Interviewer: What chemical problem does this site pose for a binder?

Designer: It mixes rings that can be covered with polar groups that are costly to bury without a partner. The target is a glutaredoxin domain-containing protein from Chlamydomonadales, and its site sets histidine, proline and tyrosine among charged side chains, across loops and helices.

Interviewer: The target sequence is: MATHAVSWTRQAFSAASRLPARAAPRKLVVRTMASTTKADAIKATVADNKVVVYSKTHCPYCTRVKGLFTELKVPHKVLELDTMGAEGAEFQDALQPMTGRRTVPQVFVGGKFIGGCDDTMALHSAGKLKTVLGEVGISI

The starting design, a 74-residue minibinder, is: NIYKYIYFYKKVEYMLDIIQDYLDLIDEREEKFKKGVEEGRIDIDILKDIISLIEYLRNSVRKLKRFIIRFLNQ

In silico complex, binder last:
Amino acid sequence: MATHAVSWTRQAFSAASRLPARAAPRKLVVRTMASTTKADAIKATVADNKVVVYSKTHCPYCTRVKGLFTELKVPHKVLELDTMGAEGAEFQDALQPMTGRRTVPQVFVGGKFIGGCDDTMALHSAGKLKTVLGEVGISI
Amino acid sequence: NIYKYIYFYKKVEYMLDIIQDYLDLIDEREEKFKKGVEEGRIDIDILKDIISLIEYLRNSVRKLKRFIIRFLNQ
Repeated sequence: MATHAVSWTRQAFSAASRLPARAAPRKLVVRTMASTTKADAIKATVADNKVVVYSKTHCPYCTRVKGLFTELKVPHKVLELDTMGAEGAEFQDALQPMTGRRTVPQVFVGGKFIGGCDDTMALHSAGKLKTVLGEVGISI
Repeated sequence: NIYKYIYFYKKVEYMLDIIQDYLDLIDEREEKFKKGVEEGRIDIDILKDIISLIEYLRNSVRKLKRFIIRFLNQ
């Protein structure tokens, strides 16, 4: 994040916003707890929905994955992180330790991370996406 | 007035976030391609994907440039 000159609000200064100060109000502690809460929210969401796509509206790979599921008539829950302001970045930060990636899309089937766009398309091309969806009761 | 500077700053931040997303996606594809080469694979589809991402990146940078220039010329 801080390694890219174009990332004005998420670089090392973003990390500094989490530093305890002598007047460290409970709001700072709550924000740290909110990041942990985002991990819990992700776990609940992917457990409650057979197919979940963490997405951004401007991302062509997100559009491609959502388009695939729509074409296959697969019900899928979409979370558009770029419409959530700072909360969207908190979701991305929470996803990274869970999946090893910060990029979107991030696709979950039956609570299991199956990958991004290229991973999902590869599973589909190999006929394996049908099998993965079948395990959660979805026929394509 | 202050409202137009707040709007400008928020829009620039949003456009920079889009640019960063494309840079991160390119880095992932490059790493995947390099790993494949180390294993004796040349995956042309990854290269095509990188080319497409570069075009999306270029378009996003041009949009940001035009937006900044327009703001400076008002």

What kind of evidence do we have?

Designer: Nothing here comes from an assay; structures and effects on binding alike are a model's predictions. Each round makes replacements in the reference, meaning the best binder so far, and is judged against it.

Interviewer: What comes of L25F with E39Q?

Designer: The pair is predicted to improve binding and becomes the reference. In the binder's first helix, Leu25 lies against target Tyr61 and Thr103; after a shift in pose, Phe25 lies against target Cys59 and Tyr61. An aromatic ring plausibly covers this patch better. Binder position 39 makes no lasting contact either way, but the two replacements are not separated.

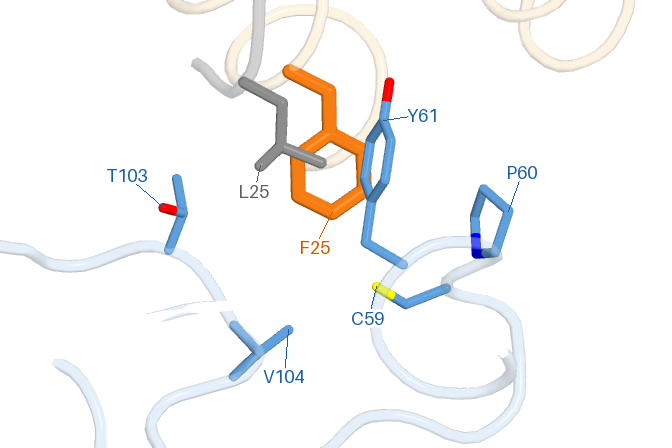
L25F beside target Cys59, Tyr61 and Thr103, with the old side chain gray, the new one orange and target residues blue. The close-ups each come from a single predicted structure, whose polar contacts are dashed; a bond that most other predictions lack is treated as absent in the text.

Interviewer: And D21A with L53I?

Designer: Predicted affinity falls sharply, so the reference stays. Binder Asp21 forms a salt bridge with target Lys56 and a hydrogen bond to target His58, neither of which an alanine side chain can supply. In the second helix, binder Leu53 rests on target Tyr61. The variant has no reliable placement, so blaming the lost polar bonds is an inference.

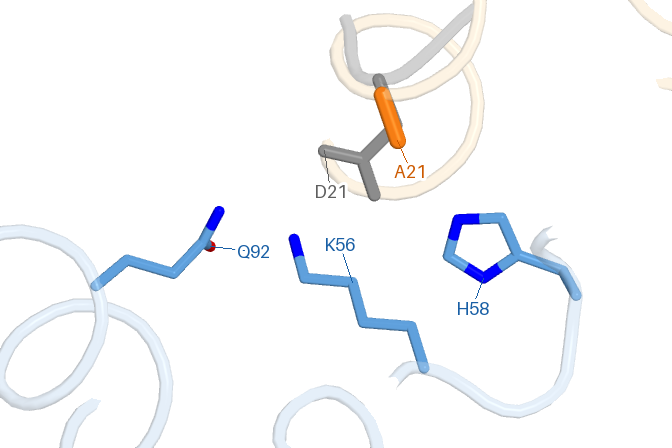
D21A overlaid on the reference pose, near target Lys56, His58 and Gln92.

Interviewer: How do Y14L and E28Q fare?

Designer: They give a poorer predicted binder. Binder Tyr14 leans on target Asp82, a contact the smaller leucine does not hold in the shifted pose. Binder Gln28 keeps the hydrogen bond and packing that glutamate has with target Thr103. The visible loss is at 14, though removing the charge at 28 could also matter.

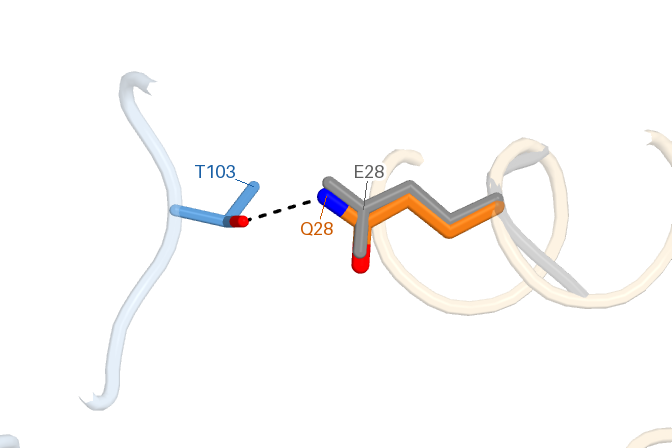
E28Q beside target Thr103, with the old binder overlaid on the new pose.

Interviewer: What about D21S with R29K?

Designer: This variant is predicted to bind more weakly. Binder Lys29 preserves arginine's salt bridge to target Asp118, but the short, neutral serine only grazes target Lys56 and His58. As the pose moves, binder Tyr22 loses its hydrogen bond to the His58 backbone, and binder Lys32 its bridge to Asp118. New contacts from binder Tyr14 and Asp17 to that histidine apparently do not compensate.

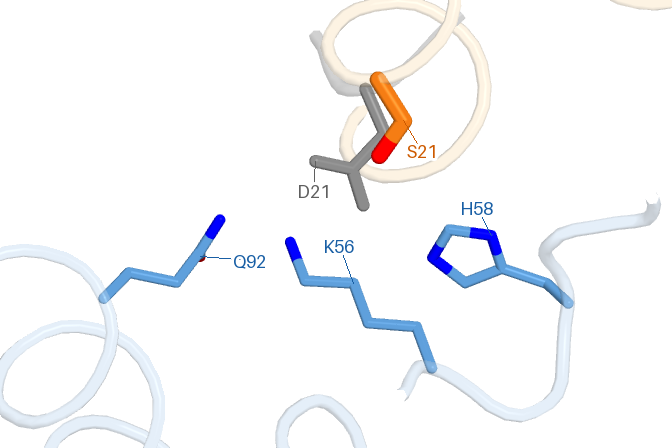
D21S with target Lys56, His58 and Gln92.

Interviewer: And D21L with L53F?

Designer: They are predicted to be very damaging, and no dependable pose emerges. Leucine is close to aspartate in size but cannot pair with target Lys56, which suggests that filling the space at 21 is insufficient. The larger ring at binder position 53 might also crowd target Tyr61.

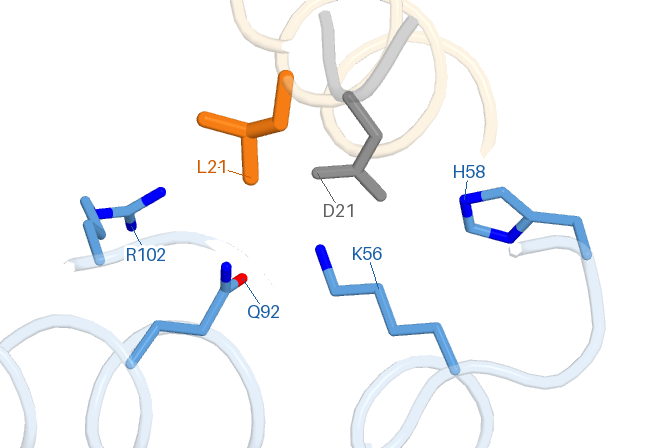
D21L overlaid on the reference pose, near target Lys56, His58, Gln92 and Arg102.

Interviewer: What happens with Y22Q and E30L?

Designer: Predicted affinity falls. Binder Tyr22 both sits against target His58 and hydrogen-bonds to its backbone. Glutamine keeps neither contact, and the binder adopts a different pose, while its position 30 stays unengaged. A rigid ring probably presents a hydrogen-bonding group to this loop better than a flexible chain does.

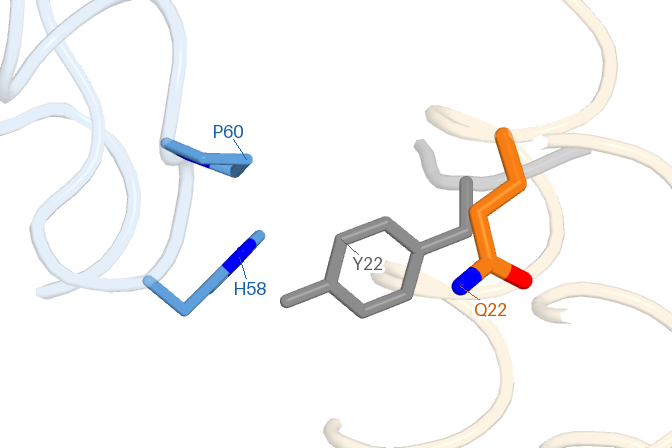
Y22Q beside target His58 and Pro60.

Interviewer: Suppose Y22Q comes with I18S.

Designer: That is predicted to impair binding severely, leaving the placement uncertain. Binder Ile18 also touches target His58, so both replacements remove cover from the same ring. The steeper drop than in the previous round suggests that isoleucine's nonpolar bulk contributes.

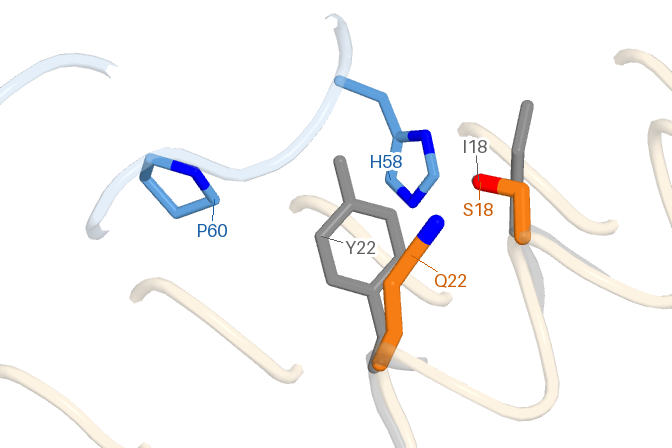
Y22Q and I18S overlaid on the reference pose, beside target His58 and Pro60.

Interviewer: What about I18Y with R29I?

Designer: It is a much poorer predicted binder, with no trustworthy pose. Tyrosine may be too large for isoleucine's place against target His58, and losing binder Arg29 removes a salt bridge to target Asp118. Either could be responsible.

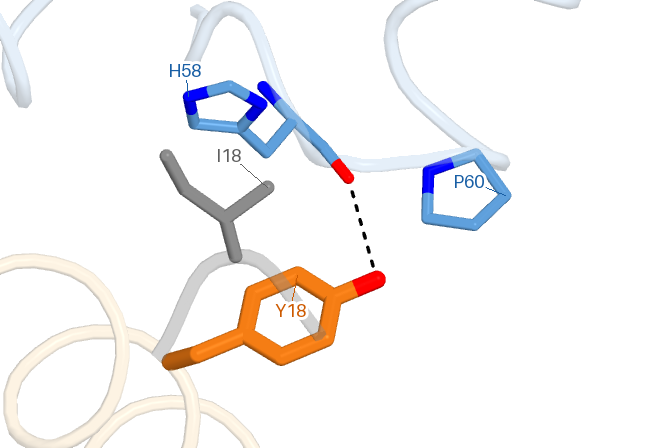
I18Y near target His58 and Pro60.

Interviewer: How does the round with Y3E and S52M go?

Designer: Predicted affinity rises, and both are carried forward. In the second helix, binder Ser52 has no stable contact, whereas methionine reaches target Pro60. A long, flexible, nonpolar chain suits proline's hydrocarbon ring. The pose adjusts, and binder Asp49 gains a hydrogen bond to target Tyr61. Binder position 3 stays out of contact, making methionine the likelier contributor, though it is not tested alone.

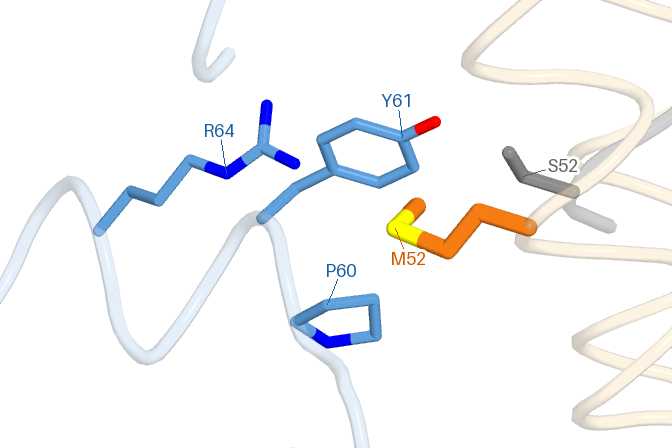
S52M with target Pro60, Tyr61 and Arg64.

Interviewer: And Y14K with I51V?

Designer: They are predicted to be tolerated, with essentially no change, so the reference stands. The pose shifts and binder Lys14 only brushes target Asp82, despite their opposite charges; binder position 51 holds no contact before or after. Tyrosine's packing at 14 thus seems dispensable here, which cautions against blaming Y14L alone for the earlier decline.

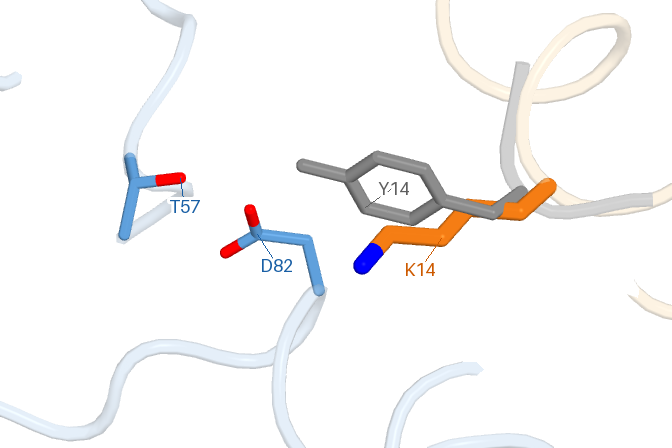
Y14K near target Thr57 and Asp82.

Interviewer: What do Y5I and I46T do?

Designer: They are predicted to impair binding greatly. Neither position engages the target in either design, so direct contacts do not explain it. The pose moves, however, and binder Tyr22 loses its hold on target His58, and binder Asp49 its hydrogen bond to target Tyr61. Perhaps the replacements alter how the binder's helices sit together.

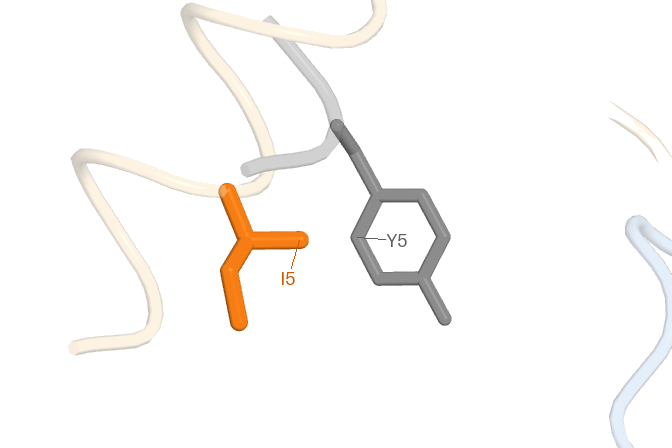
Y5I with the old binder overlaid on the new pose and no target residue near enough to draw.

Interviewer: What about D17Y with Y22N?

Designer: Predicted affinity falls steeply, and the binder cannot be placed reliably. Replacing binder Asp17 removes a salt bridge to target Lys56, while asparagine at 22 is probably too short to reproduce tyrosine's contacts with target His58. This round cannot divide the cost between them.

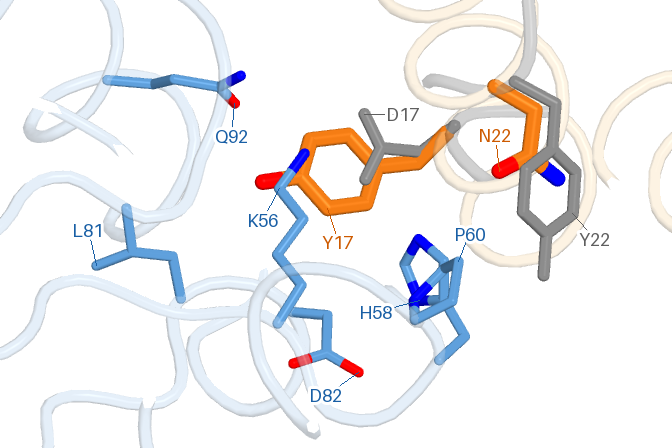
D17Y and Y22N overlaid on the reference pose, near target Lys56, His58, Pro60 and Asp82.

Interviewer: And E28H with M52L?

Designer: The variant is predicted to bind far more weakly. Binder His28 gives up glutamate's hydrogen bond and packing with target Thr103 and merely skims target Asp118. Binder Leu52 loses methionine's contact with target Pro60, possibly for lack of reach. With the shifted pose, the hydrogen bond from binder Asp49 to target Tyr61 goes too.

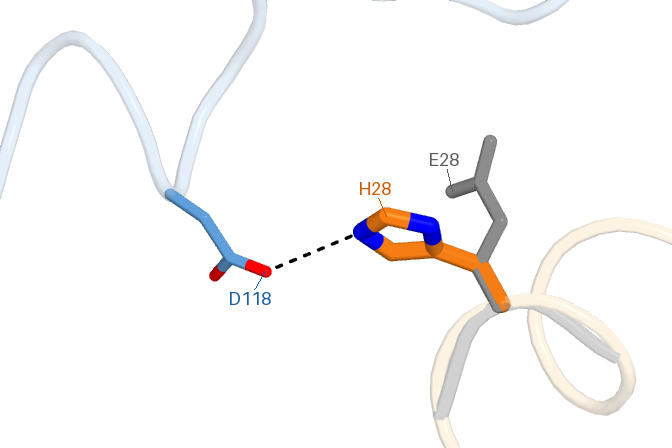
E28H near target Asp118, with the old binder overlaid on the new pose.

Interviewer: How about D21P and F25Q?

Designer: They are predicted to be highly damaging, with no credible pose. In this reference, binder Phe25 nestles among target Cys59, Tyr61, Thr103 and Val104, a setting likely to suit polar glutamine less well. Proline removes aspartate's bonds to target Lys56 and His58 and, lacking a backbone amide hydrogen, may also distort the first helix.

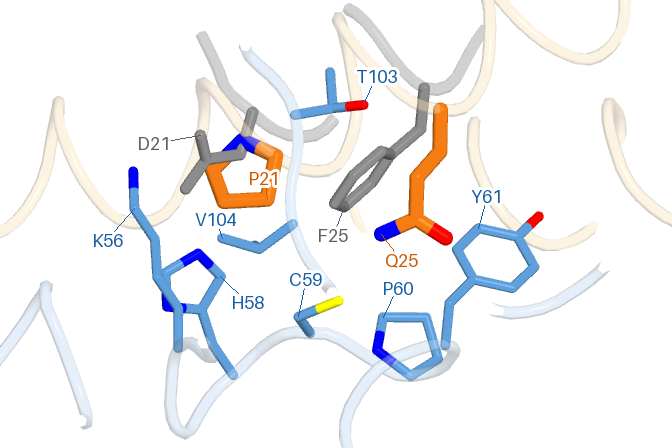
F25Q and D21P overlaid on the reference pose, near target Lys56, His58, Cys59, Tyr61 and Val104.

Interviewer: What follows from F25E with E28R?

Designer: A far poorer predicted binder. Binder Glu25 hydrogen-bonds to target Thr103 but sacrifices the ring's broad packing. Binder Arg28 bridges to target Asp118, yet lies against the similarly charged target Arg101. In the altered pose, binder Asp21 and Tyr22 lose their hydrogen bonds to target His58, and the tyrosine its packing. The new polar bonds, including one from binder Tyr14 to target Asp82, seem a poor exchange.

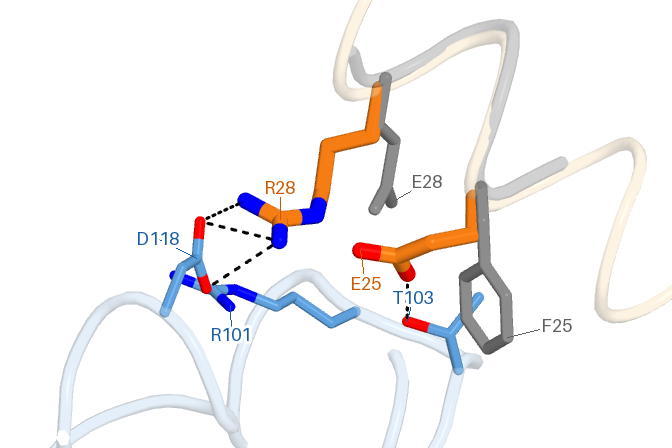
F25E and E28R near target Arg101, Thr103 and Asp118, with the old binder overlaid on the new pose.

Interviewer: And Y22T with L53Y?

Designer: Predicted affinity falls a long way, and the pose is unresolved. Threonine is short and branched, unlikely to reach the backbone of target His58 as tyrosine does. At binder position 53, a bulky ring again replaces the leucine against target Tyr61, but its effect cannot be separated.

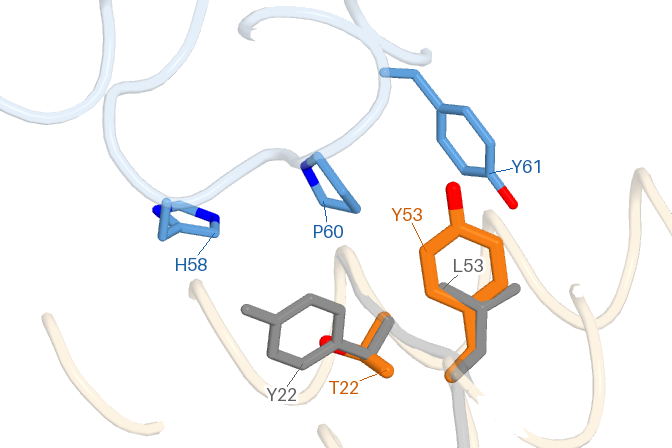
L53Y and Y22T overlaid on the reference pose, beside target His58, Pro60 and Tyr61.

Interviewer: What about Y7N with D17N?

Designer: This design is predicted to bind more tightly and becomes the reference. The contacts do not explain why. The pose shifts, binder Asn17 loses aspartate's salt bridge to target Lys56, and binder position 7 has no persistent contact either way. That bridge appears expendable, perhaps because binder Asp21 still pairs with the same lysine.

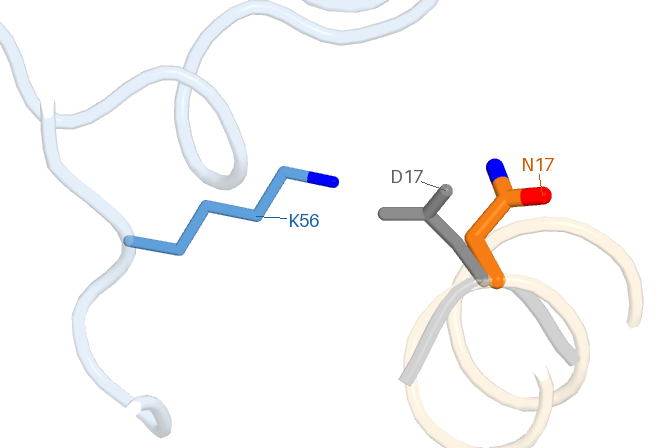
D17N near target Lys56.

Interviewer: How do D27E and K32A fare?

Designer: They are predicted to impair binding strongly. Alanine removes the salt bridge from binder Lys32 to target Asp118, while neither acid at binder position 27 holds a contact. The lost charge pair is the more evident suspect, although the pose also moves, adding a hydrogen bond from binder Tyr14 to target Asp82.

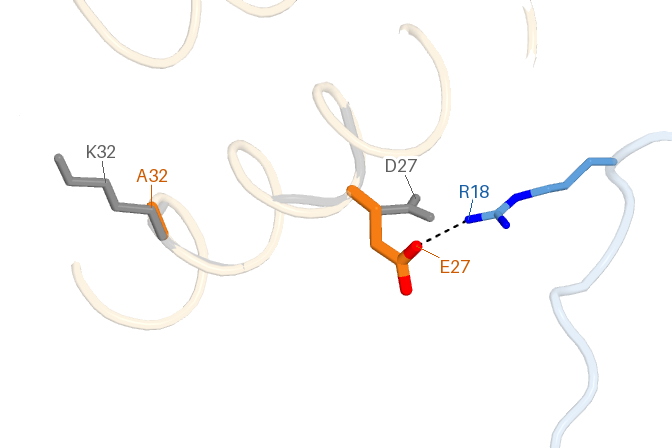
D27E and K32A near target Arg18, with the old binder overlaid on the new pose.

Interviewer: And E28S with E31W?

Designer: The pair is predicted to be damaging. In the shifted pose, binder Ser28 loses glutamate's hydrogen bond and packing with target Thr103, probably because it is too short. Binder Trp31, for all its surface, finds no stable partner on the target, just like the glutamate it replaces.

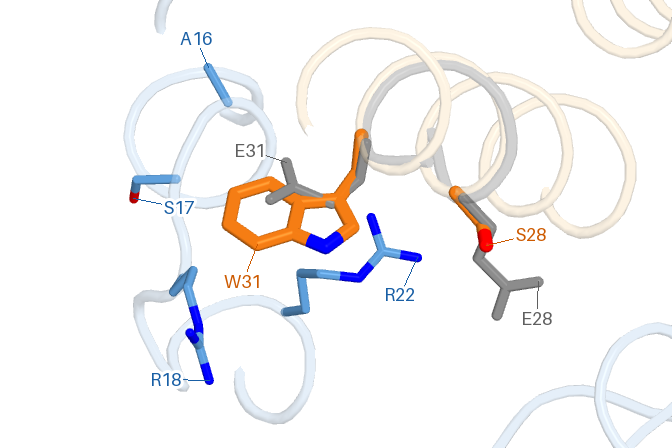
E28S and E31W near target Ala16, Ser17, Arg18 and Arg22, with the old binder overlaid on the new pose.

Interviewer: Which design comes out best overall?

Designer: The one carrying L25F, E39Q, Y3E, S52M, Y7N and D17N. It is a far better predicted binder than the start, with a confidently modelled interface. Its sequence is: NIEKYINFYKKVEYMLNIIQDYLDFIDEREEKFKKGVEQGRIDIDILKDIIMLIEYLRNSVRKLKRFIIRFLNQ

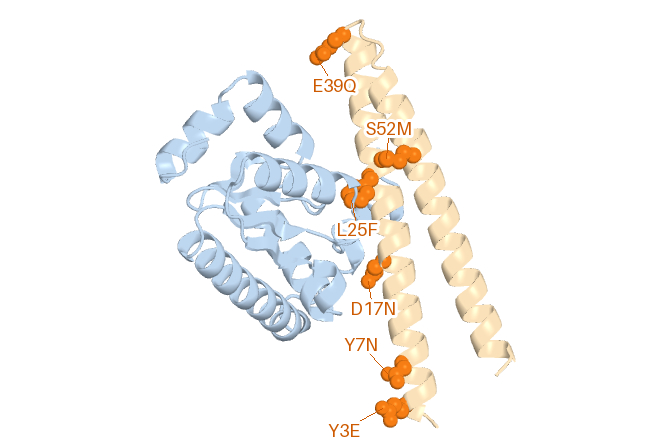
The final complex, with the target pale blue, the binder pale orange and side chains that differ from the start as orange spheres.

Interviewer: So what does this target want from a binder?

Designer: The predictions favor a first helix that combines specific polar bonds with close packing. Binder Asp21 supplies an acid for target Lys56 and His58, while binder Ile18 and Tyr22 cover that histidine, the tyrosine also bonding to its backbone. Binder Phe25 offers an aromatic face to target Cys59 and Tyr61. Further along, binder Glu28 reaches target Thr103, and binder Arg29 and Lys32 bring positive charge to target Asp118.

On the second helix, they favor binder Met52 alongside Tyr56 over target Pro60, and binder Leu53 against target Tyr61. Binder Asp49 hydrogen-bonds to that tyrosine and, in the final model, pairs with target Arg64.

Interviewer: And what should be avoided?

Designer: Since the replacements come in pairs, single-position rules remain inferences. Binder positions 14 and 17 appear to allow some latitude, whereas positions outside the interface are not automatically safe. The predictions argue against removing the acid at binder position 21, shrinking the ring at 22, making 25 polar, replacing the glutamate at 28, or stripping the positive charges that face target Asp118.